The target was a Roadblock/LAMTOR2 domain-containing protein from Harpellales.

Target sequence: MNNKNVTFSEFLGTSMDLIEGLMLIVITLHGKDILFRNVNQGLDEQKLEQELINQTIKTFDNMEKLGLSTDSVISAMYGGMQIVQFKSGNYYGTMVADSFSNSGQLLELSKSISKALKDLEIDE

Starting minibinder sequence: SFELYFPVFPLLAQLYVRVEPDGTIVFDIRPDADLSPKERALLLRIARIVAILPAGRRRPTTDESRERYRRAAPELEEEIREIAEEMEREIRRR

A model of the two together, with the target as the first chain:
Amino acid sequence: MNNKNVTFSEFLGTSMDLIEGLMLIVITLHGKDILFRNVNQGLDEQKLEQELINQTIKTFDNMEKLGLSTDSVISAMYGGMQIVQFKSGNYYGTMVADSFSNSGQLLELSKSISKALKDLEIDE
Amino acid sequence: SFELYFPVFPLLAQLYVRVEPDGTIVFDIRPDADLSPKERALLLRIARIVAILPAGRRRPTTDESRERYRRAAPELEEEIREIAEEMEREIRRR
């Protein structure tokens, strides 16, 4: 058991509770399965989740090819949702929230998660 | 920061892109028509590509960054065309 993983999972859970309308936080590693997943009950969008995870990798690869910083955050307003995606090292983050959620809080959370992931640094 | 508007699929959707001073890319997709789930997935795929292209073109860059953009942009533009063709096929199936 990695004690850092338990602390990080608790941080995600707490953050999920603090932001109204936040429905999903998923953290994936470098082509591997989901490492951390927090979801509000009732989100029945597994197909959407998988598509967003796949698109996140491709999107940040394309940003790097274009010479853009991969420390950037990409936020989409689509279909009554806010979809915030980010990369931190080999970790990729996806957050899905209702359109009424505070966009500034979501962006700040993405940056806090990115910082925490740098401290976590899971090699394997 | 800057804002751009352009139609991604002139008959189906409009895309608004904004780049924040910290580099955050924000985009809003406004469908003009009822889209099937598959068409919606294709729209989201292409919107992400279209959103990052102008960000790469407009920011201050080094010569190396401009050259990377020059090499990569045609590949992304081709992917946009391929997705648009797939979308067209999906619409014709209706």
């Amino acid at each position: 058991m990695n004690n850092k993983n338990v602390t990080f999972s608790e941080f995600l859970g707490t953050s999920m509770d603090l932001i109204e309308g936040l429905m999903l936080i998923v953290i994936t590693l470098h082509g591997k399965d989901i490492l951390f997943r927090n979801v509000n009950q009732g989100l029945d969008e597994q197909k959407l989740e998988q598509e967003l995870i796949n698109q996140t990798i491709k999107t940040f690869d394309n940003m790097e090819k274009l010479g853009l910083s991969t420390d950037s955050v990409i936020s989409a307003m689509y279909g009554g949702m806010q979809i915030v995606q980010f990369k931190s090292g080999n970790y990729y983050g996806t957050m899905v929230a209702d359109s009424f959620s505070n966009s500034g809080q979501l962006l700040e959370l993405s940056k806090s998660i990115s910082k925490a992931l740098k401290d976590l640094e899971i090699d394997e | 920061s800057f804002e751009l508007y352009f139609p991604v699929f002139p008959l189906l959707a409009q895309l608004y892109v904004r780049v924040e001073p910290d580099g955050t890319i924000v985009f809003d997709i406004r469908p003009d028509a009822d889209l099937s789930p598959k068409e919606r997935a294709l729209l989201l795929r292409i919107a992400r590509i279209v959103a990052i292209l102008p960000a790469g073109r407009r920011r201050p860059t080094t010569d190396e960054s401009r050259e990377r953009y020059r090499r990569a942009a045609p590949e992304l533009e081709e992917e946009i065309r391929e997705i648009a063709e797939e979308m067209e096929r999906e619409i014709r199936r209706r």

All structures and binding outcomes described here were predicted by computation, and none was measured in an assay.

The first candidate carried Ile29Leu, in the binder's third strand, and was predicted to be advantageous. Like isoleucine, leucine formed a backbone hydrogen bond with target Met77 and rested against target Tyr78. Nearby, binder Pro31 gained contact with Tyr78, while binder Val26 and Phe27 lost side-chain contact with target Ser75. Moving the side chain's branch farther from the backbone may have eased the local fit. This candidate became the running best.

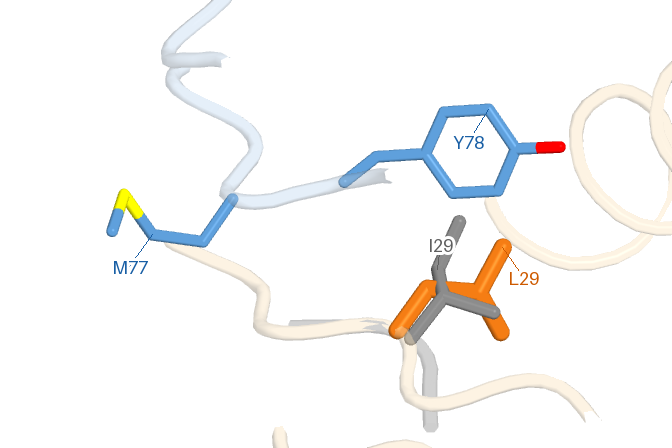
Ile29Leu beside target Met77 and Tyr78, with the old side chain in gray, the new one in orange and target residues in blue. Only one of the repeated predictions is pictured each time, with dashes for its possible hydrogen bonds; the description keeps to bonds found in a majority of the models.

Leu76Val, in the binder's second helix, was predicted to be severely damaging. Leucine had lain against target Asn62 and Leu66, whereas valine yielded no reliable model of the complex. A shorter side chain, branched at its first carbon, probably could not fill the same space. Leu76 stayed.

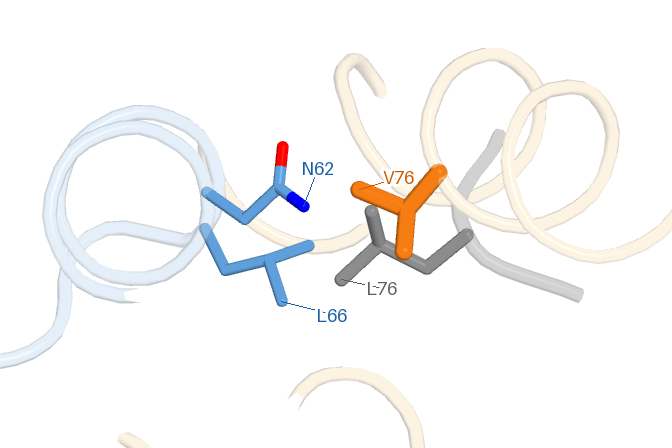
Leu76Val with target Asn62 and Leu66.

With Asp28Ala/Ile52Leu, the modelled interface improved. In the binder's third strand, aspartate had leaned on target Met77, which alanine only grazed. In its first helix, Leu52 kept isoleucine's contacts with target Asn62, Met63 and Leu66. Removing a charge beside methionine could have helped, as could leucine's greater preference for helices, but neither mutation was tested alone. Both joined Leu29 in the running best.

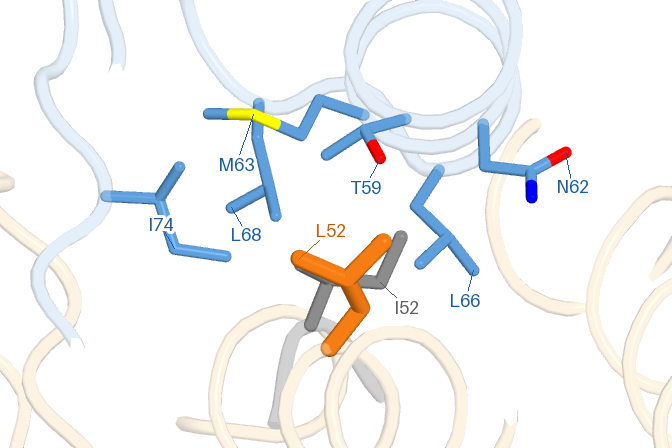
Ile52Leu among target Thr59, Asn62, Met63, Leu66, Leu68 and Ile74.

Leu76Ser underperformed the running best by a wide margin in silico. The binder's leucine had covered target Asn62 and Leu66, and with serine the binder could not be placed with confidence. Small and polar, serine presumably offered too little nonpolar surface for this patch, and it was not kept.

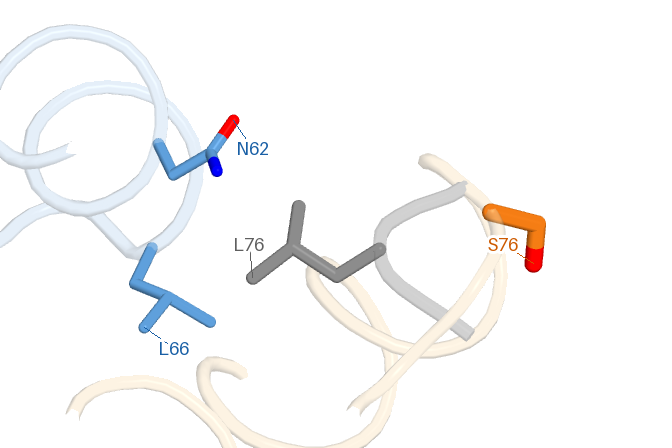
Leu76Ser with target Asn62 and Leu66.

Leu44Phe, in the binder's first helix, was predicted to be very harmful. Leucine had touched target Tyr78, and phenylalanine also reached target Met81 and Ile83. Binder Arg40 and Leu43 settled against Tyr78, but binder Ala72 lost target Leu66. The ring may have enlarged one patch at the expense of the fit elsewhere. Leu44 was retained.

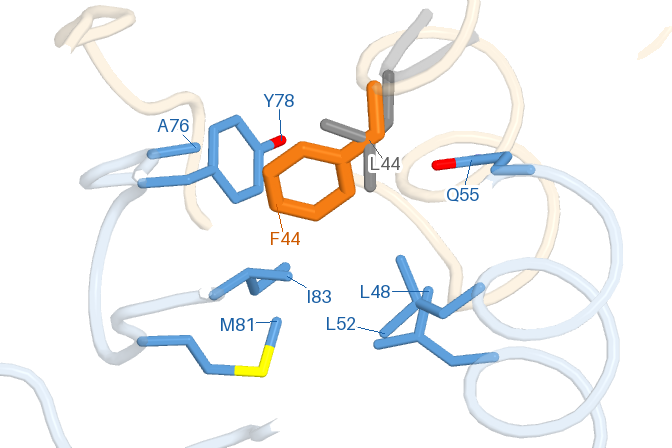
Leu44Phe near target Leu48, Leu52, Gln55, Ala76, Tyr78, Met81 and Ile83.

The modelled interface deteriorated with Phe27Tyr, in the binder's third strand. Tyrosine preserved the backbone hydrogen bonds to target Ser75 and Met77 and the contacts with target Ile74 and Ala76, and added side-chain contact with Ser75. These contacts did not explain the decline, although burying a hydroxyl in nonpolar surroundings can be costly. The mutation was dropped.

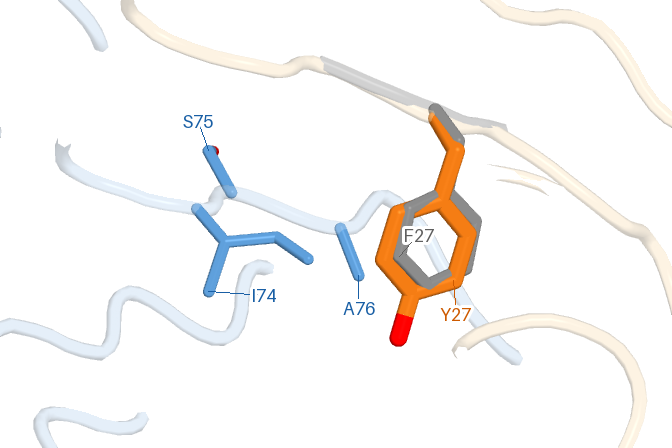
Phe27Tyr against target Ile74, Ser75 and Ala76.

Glu79Gln, in the binder's second helix, was predicted to be tolerated, with no real gain or loss. Glutamate's salt bridge to target Lys58 gave way to a hydrogen bond from glutamine to target Asn62, and binder Arg48 formed a salt bridge with target Glu51. The new polar contacts may have offset the old one. The running best kept Glu79.

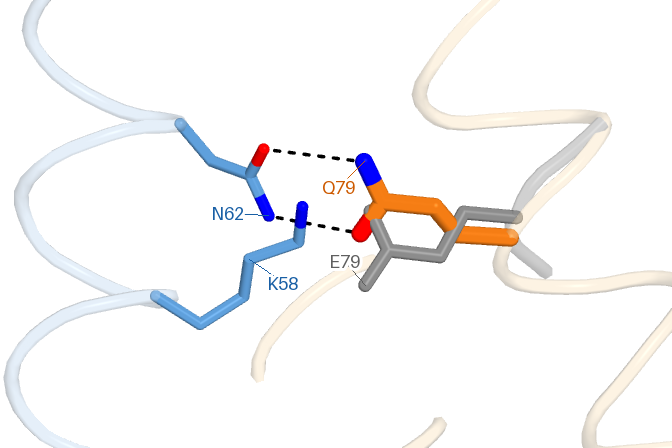
Glu79Gln with target Lys58 and Asn62.

Ile49Arg, in the binder's first helix, was predicted to be highly damaging. Isoleucine had only brushed target Asn62, yet arginine left no dependable binding arrangement. A long, positive side chain may have crowded the interface or disturbed the binder's own packing. Ile49 remained.

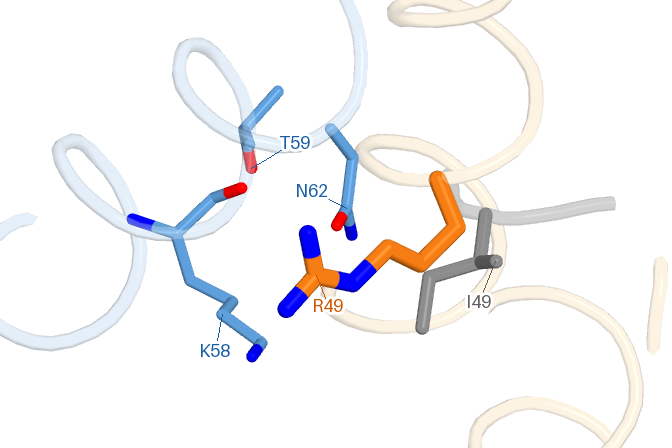
Ile49Arg laid onto the earlier design's pose, near target Lys58, Thr59 and Asn62.

The candidate with Pro37Asn, also in the first helix, fell far below the running best in silico. Proline had made no consistent contact with the target, while asparagine met target Leu48 and the binder shifted position. Binder Phe27 and Leu35 gained contact with target Tyr78, but hydrogen bonds from binder Gly23 to target Ser72 and from binder Arg48 to target Gln85 disappeared. Proline's rigidity may have helped hold the binder's shape, and it stayed.

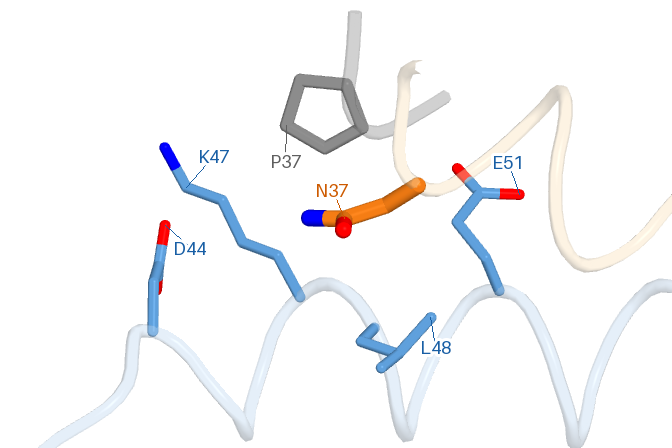
Pro37Asn, with the old binder laid onto the new pose, near target Asp44, Lys47, Leu48 and Glu51.

Leu43Trp, in the same helix, made the modelled interface deteriorate sharply. Leucine had scarcely reached target Tyr78, whereas tryptophan pressed against it, as did binder Arg40. Binder Ala72 again lost target Leu66. The echo of Leu44Phe suggested that extra bulk on this stretch of helix disturbed the distant packing. Tryptophan was not adopted.

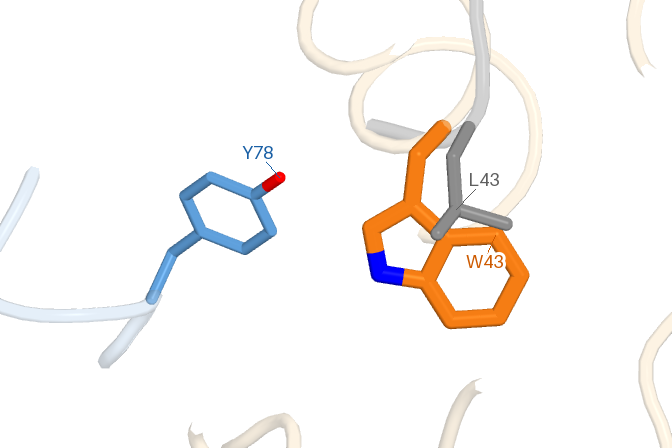
Leu43Trp beside target Tyr78.

Arg48Thr, farther along the binder's first helix, was predicted to be strongly harmful. Arginine had hydrogen-bonded to target Thr59 and Gln85 and lain against target Ile74. Threonine touched Thr59 and Ile74 but made neither bond. Binder Pro37 gained contact with target Lys47 and Leu48, while the salt bridge from binder Glu79 to target Lys58 was lost. Arginine's reach and hydrogen-bonding tip probably both mattered, and it was retained.

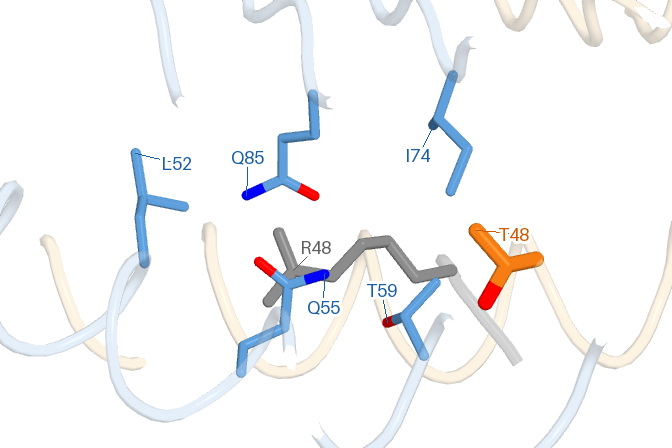
Arg48Thr among target Leu52, Gln55, Thr59, Ile74 and Gln85.

Leu29Phe, in the binder's third strand, greatly underperformed in silico. Phenylalanine still touched target Tyr78 but lost leucine's backbone hydrogen bond with target Met77. Contacts between binder Pro31 and Tyr78, and between binder Ala72 and target Leu66, also vanished. A site that accommodated isoleucine and leucine seemed unable to take a ring without loosening the strand pairing. Leu29 stayed.

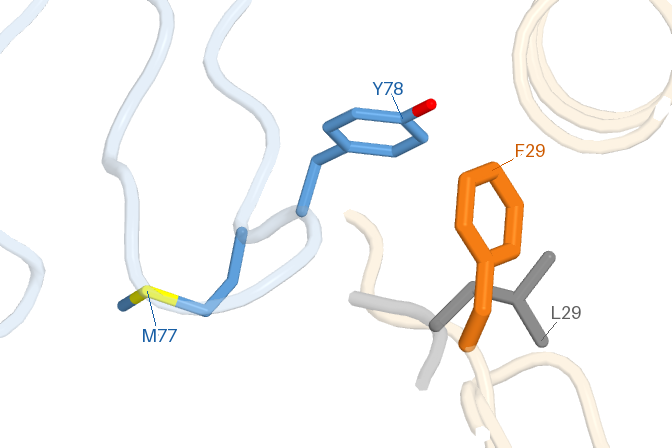
Leu29Phe with target Met77 and Tyr78.

Thr24Leu, earlier in that strand, was predicted to be severely damaging. Threonine had nestled against target Val73 and Leu107, but with leucine no trustworthy complex emerged. Although these neighbours were nonpolar, the site may have needed threonine's compact shape and preference for strands. The running best kept Thr24.

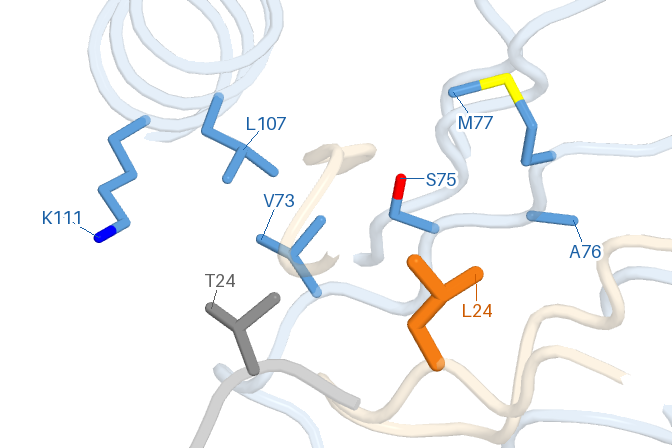
Thr24Leu laid onto the earlier design's pose, near target Val73, Ser75, Ala76, Met77, Leu107 and Lys111.

With Leu76Ile, the modelled interface deteriorated greatly. Isoleucine touched target Asn62 and Leu66 just as leucine had, so the contacts gave no explanation. Together with valine and serine, it suggested that this binder position depended on leucine's particular shape and suitability for a helix, beyond being nonpolar. Leu76 was left in place.

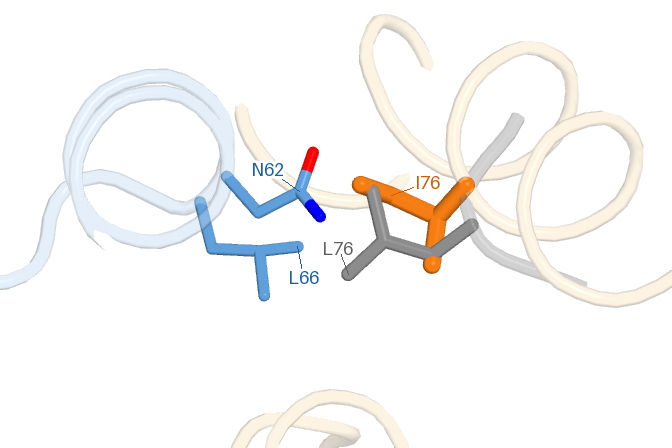
Leu76Ile with target Asn62 and Leu66.

Phe27Trp outperformed the running best in silico. Tryptophan kept the binder's backbone hydrogen bonds with target Ser75 and Met77 and the contact with target Ala76, while trading target Ile74 for Tyr78. Binder Arg48 now hydrogen-bonded to Tyr78 and lay against target Gln55, and binder Val26 regained target Ser75. Binder Leu29 and Pro31 lost Tyr78, and binder Arg45 lost Gln55. The broad double ring may have bridged to Tyr78 in a way that phenylalanine and tyrosine could not. Trp27 entered the running best.

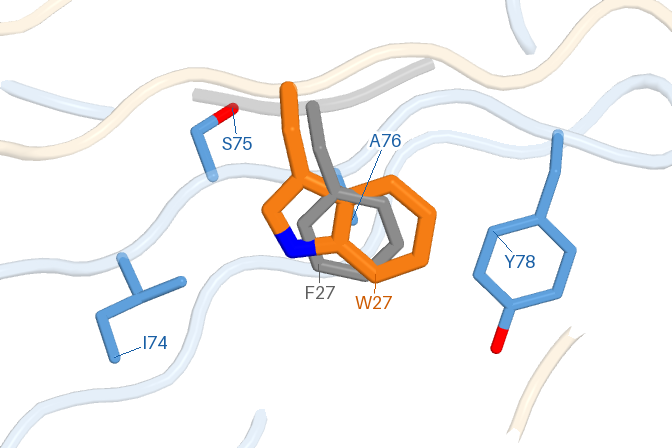
Phe27Trp against target Ile74, Ser75, Ala76 and Tyr78.

Pro31His/Arg40Ala, in the binder's third strand and first helix respectively, was predicted to be very harmful. Neither original residue had a stable contact with the target in the running best. Histidine lay against target Tyr78, and alanine grazed it. Binder Leu29 regained Tyr78, but binder Trp27 and Arg48 lost it, and binder Leu52 lost target Thr59. The rearrangement around Tyr78 may have been costly, though neither mutation could be singled out. Both were discarded.

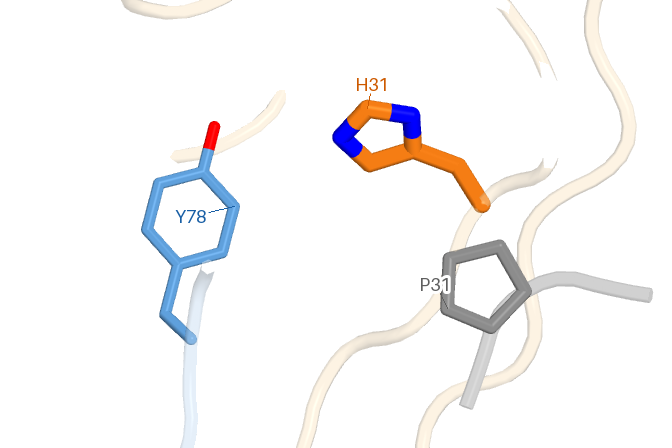
Pro31His beside target Tyr78.

Leu44Phe, now tried alongside Trp27, underperformed in silico. The ring extended leucine's contact with target Tyr78 to target Leu52 and Ile83. Binder Arg48 hydrogen-bonded to target Thr59 and Gln85 instead of Tyr78, and binder Trp27 also lost Tyr78. In both backgrounds, phenylalanine seemed to gain its contacts by unsettling others. Leu44 remained.

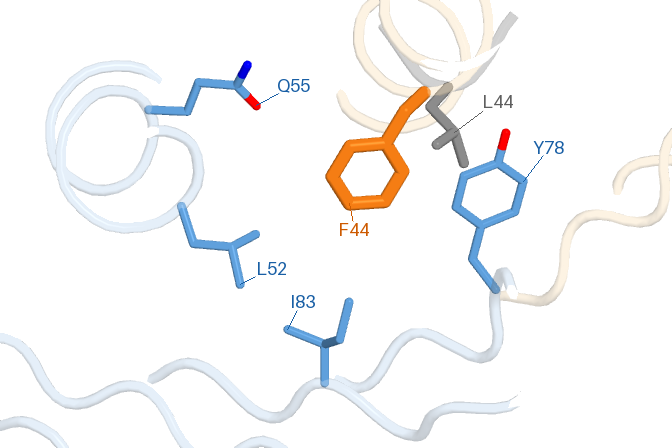
Leu44Phe near target Leu52, Gln55, Tyr78 and Ile83.

Arg59Gln, in a binder loop, was predicted to be damaging. Arginine had no persistent target contact in the running best, and glutamine only skimmed target Leu68. Binder Leu29 and Pro31 regained target Tyr78, while binder Arg48 switched its hydrogen bond from Tyr78 to target Gln85, and binder Leu52 lost target Thr59. The local contacts did not account for the decline, so the effect may have been indirect. Arg59 stayed.

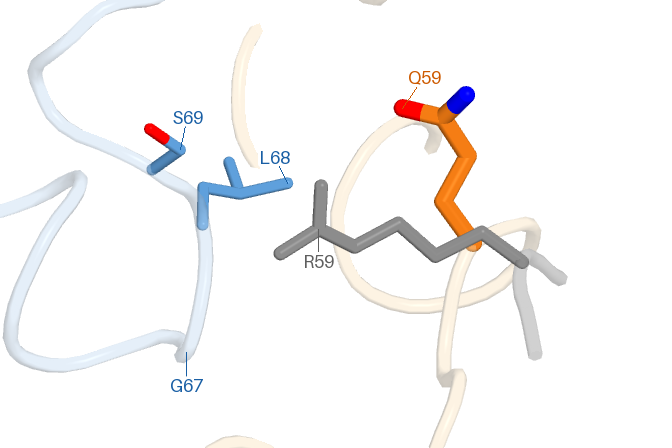
Arg59Gln near target Gly67, Leu68 and Ser69.

The best design overall carried Phe27Trp/Asp28Ala/Ile29Leu/Ile52Leu. It far outperformed the starting binder in silico, and its interface was predicted with confidence.

Final sequence: SFELYFPVFPLLAQLYVRVEPDGTIVWALRPDADLSPKERALLLRIARIVALLPAGRRRPTTDESRERYRRAAPELEEEIREIAEEMEREIRRR

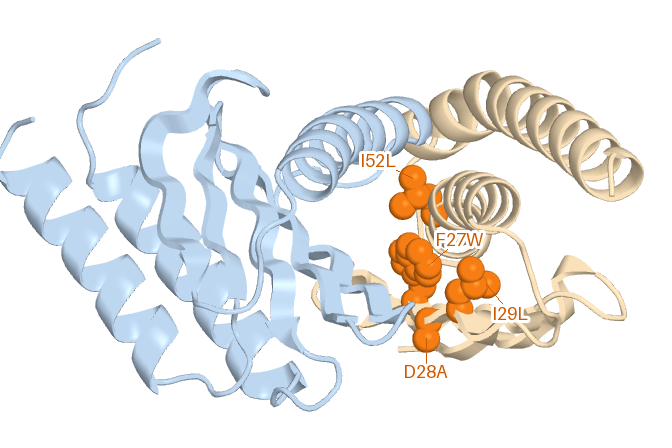
The final complex, with the target in pale blue, the binder in pale orange and side chains that differ from the start as orange spheres.

Taken together, the predictions favored a binder strand paired along target Val73, Ser75 and Met77 through the backbones of binder Ile25, Trp27 and Leu29. They favored compact threonine at binder position 24, tryptophan at 27 to span target Ala76 and Tyr78, and leucine at 29. Beside this strand, the binder's Leu44 touched Tyr78, and its position 48 was better served by a long, hydrogen-bonding arginine than by threonine.

On the target's helix, the predictions favored nonpolar cover around Asn62, Met63 and Leu66, supplied by binder Leu52, Leu53, Tyr69, Ala72 and Leu76. Position 76 accepted none of the three alternatives tried, while Leu52 was supported only in combination with Ala28. Salt bridges joined binder Asp22 to target Lys111 and binder Glu79 to target Lys58, although neutral glutamine did about as well at 79.

The predictions argued against aromatic bulk at binder positions 29, 43 and 44, tyrosine at 27 and arginine at 49. They also favored keeping binder Pro37 and Arg59, despite their lack of steady target contacts when tested. Extra contact with target Tyr78 was not enough in itself, and the favored designs preserved both the strand pairing and the packing around target Leu66.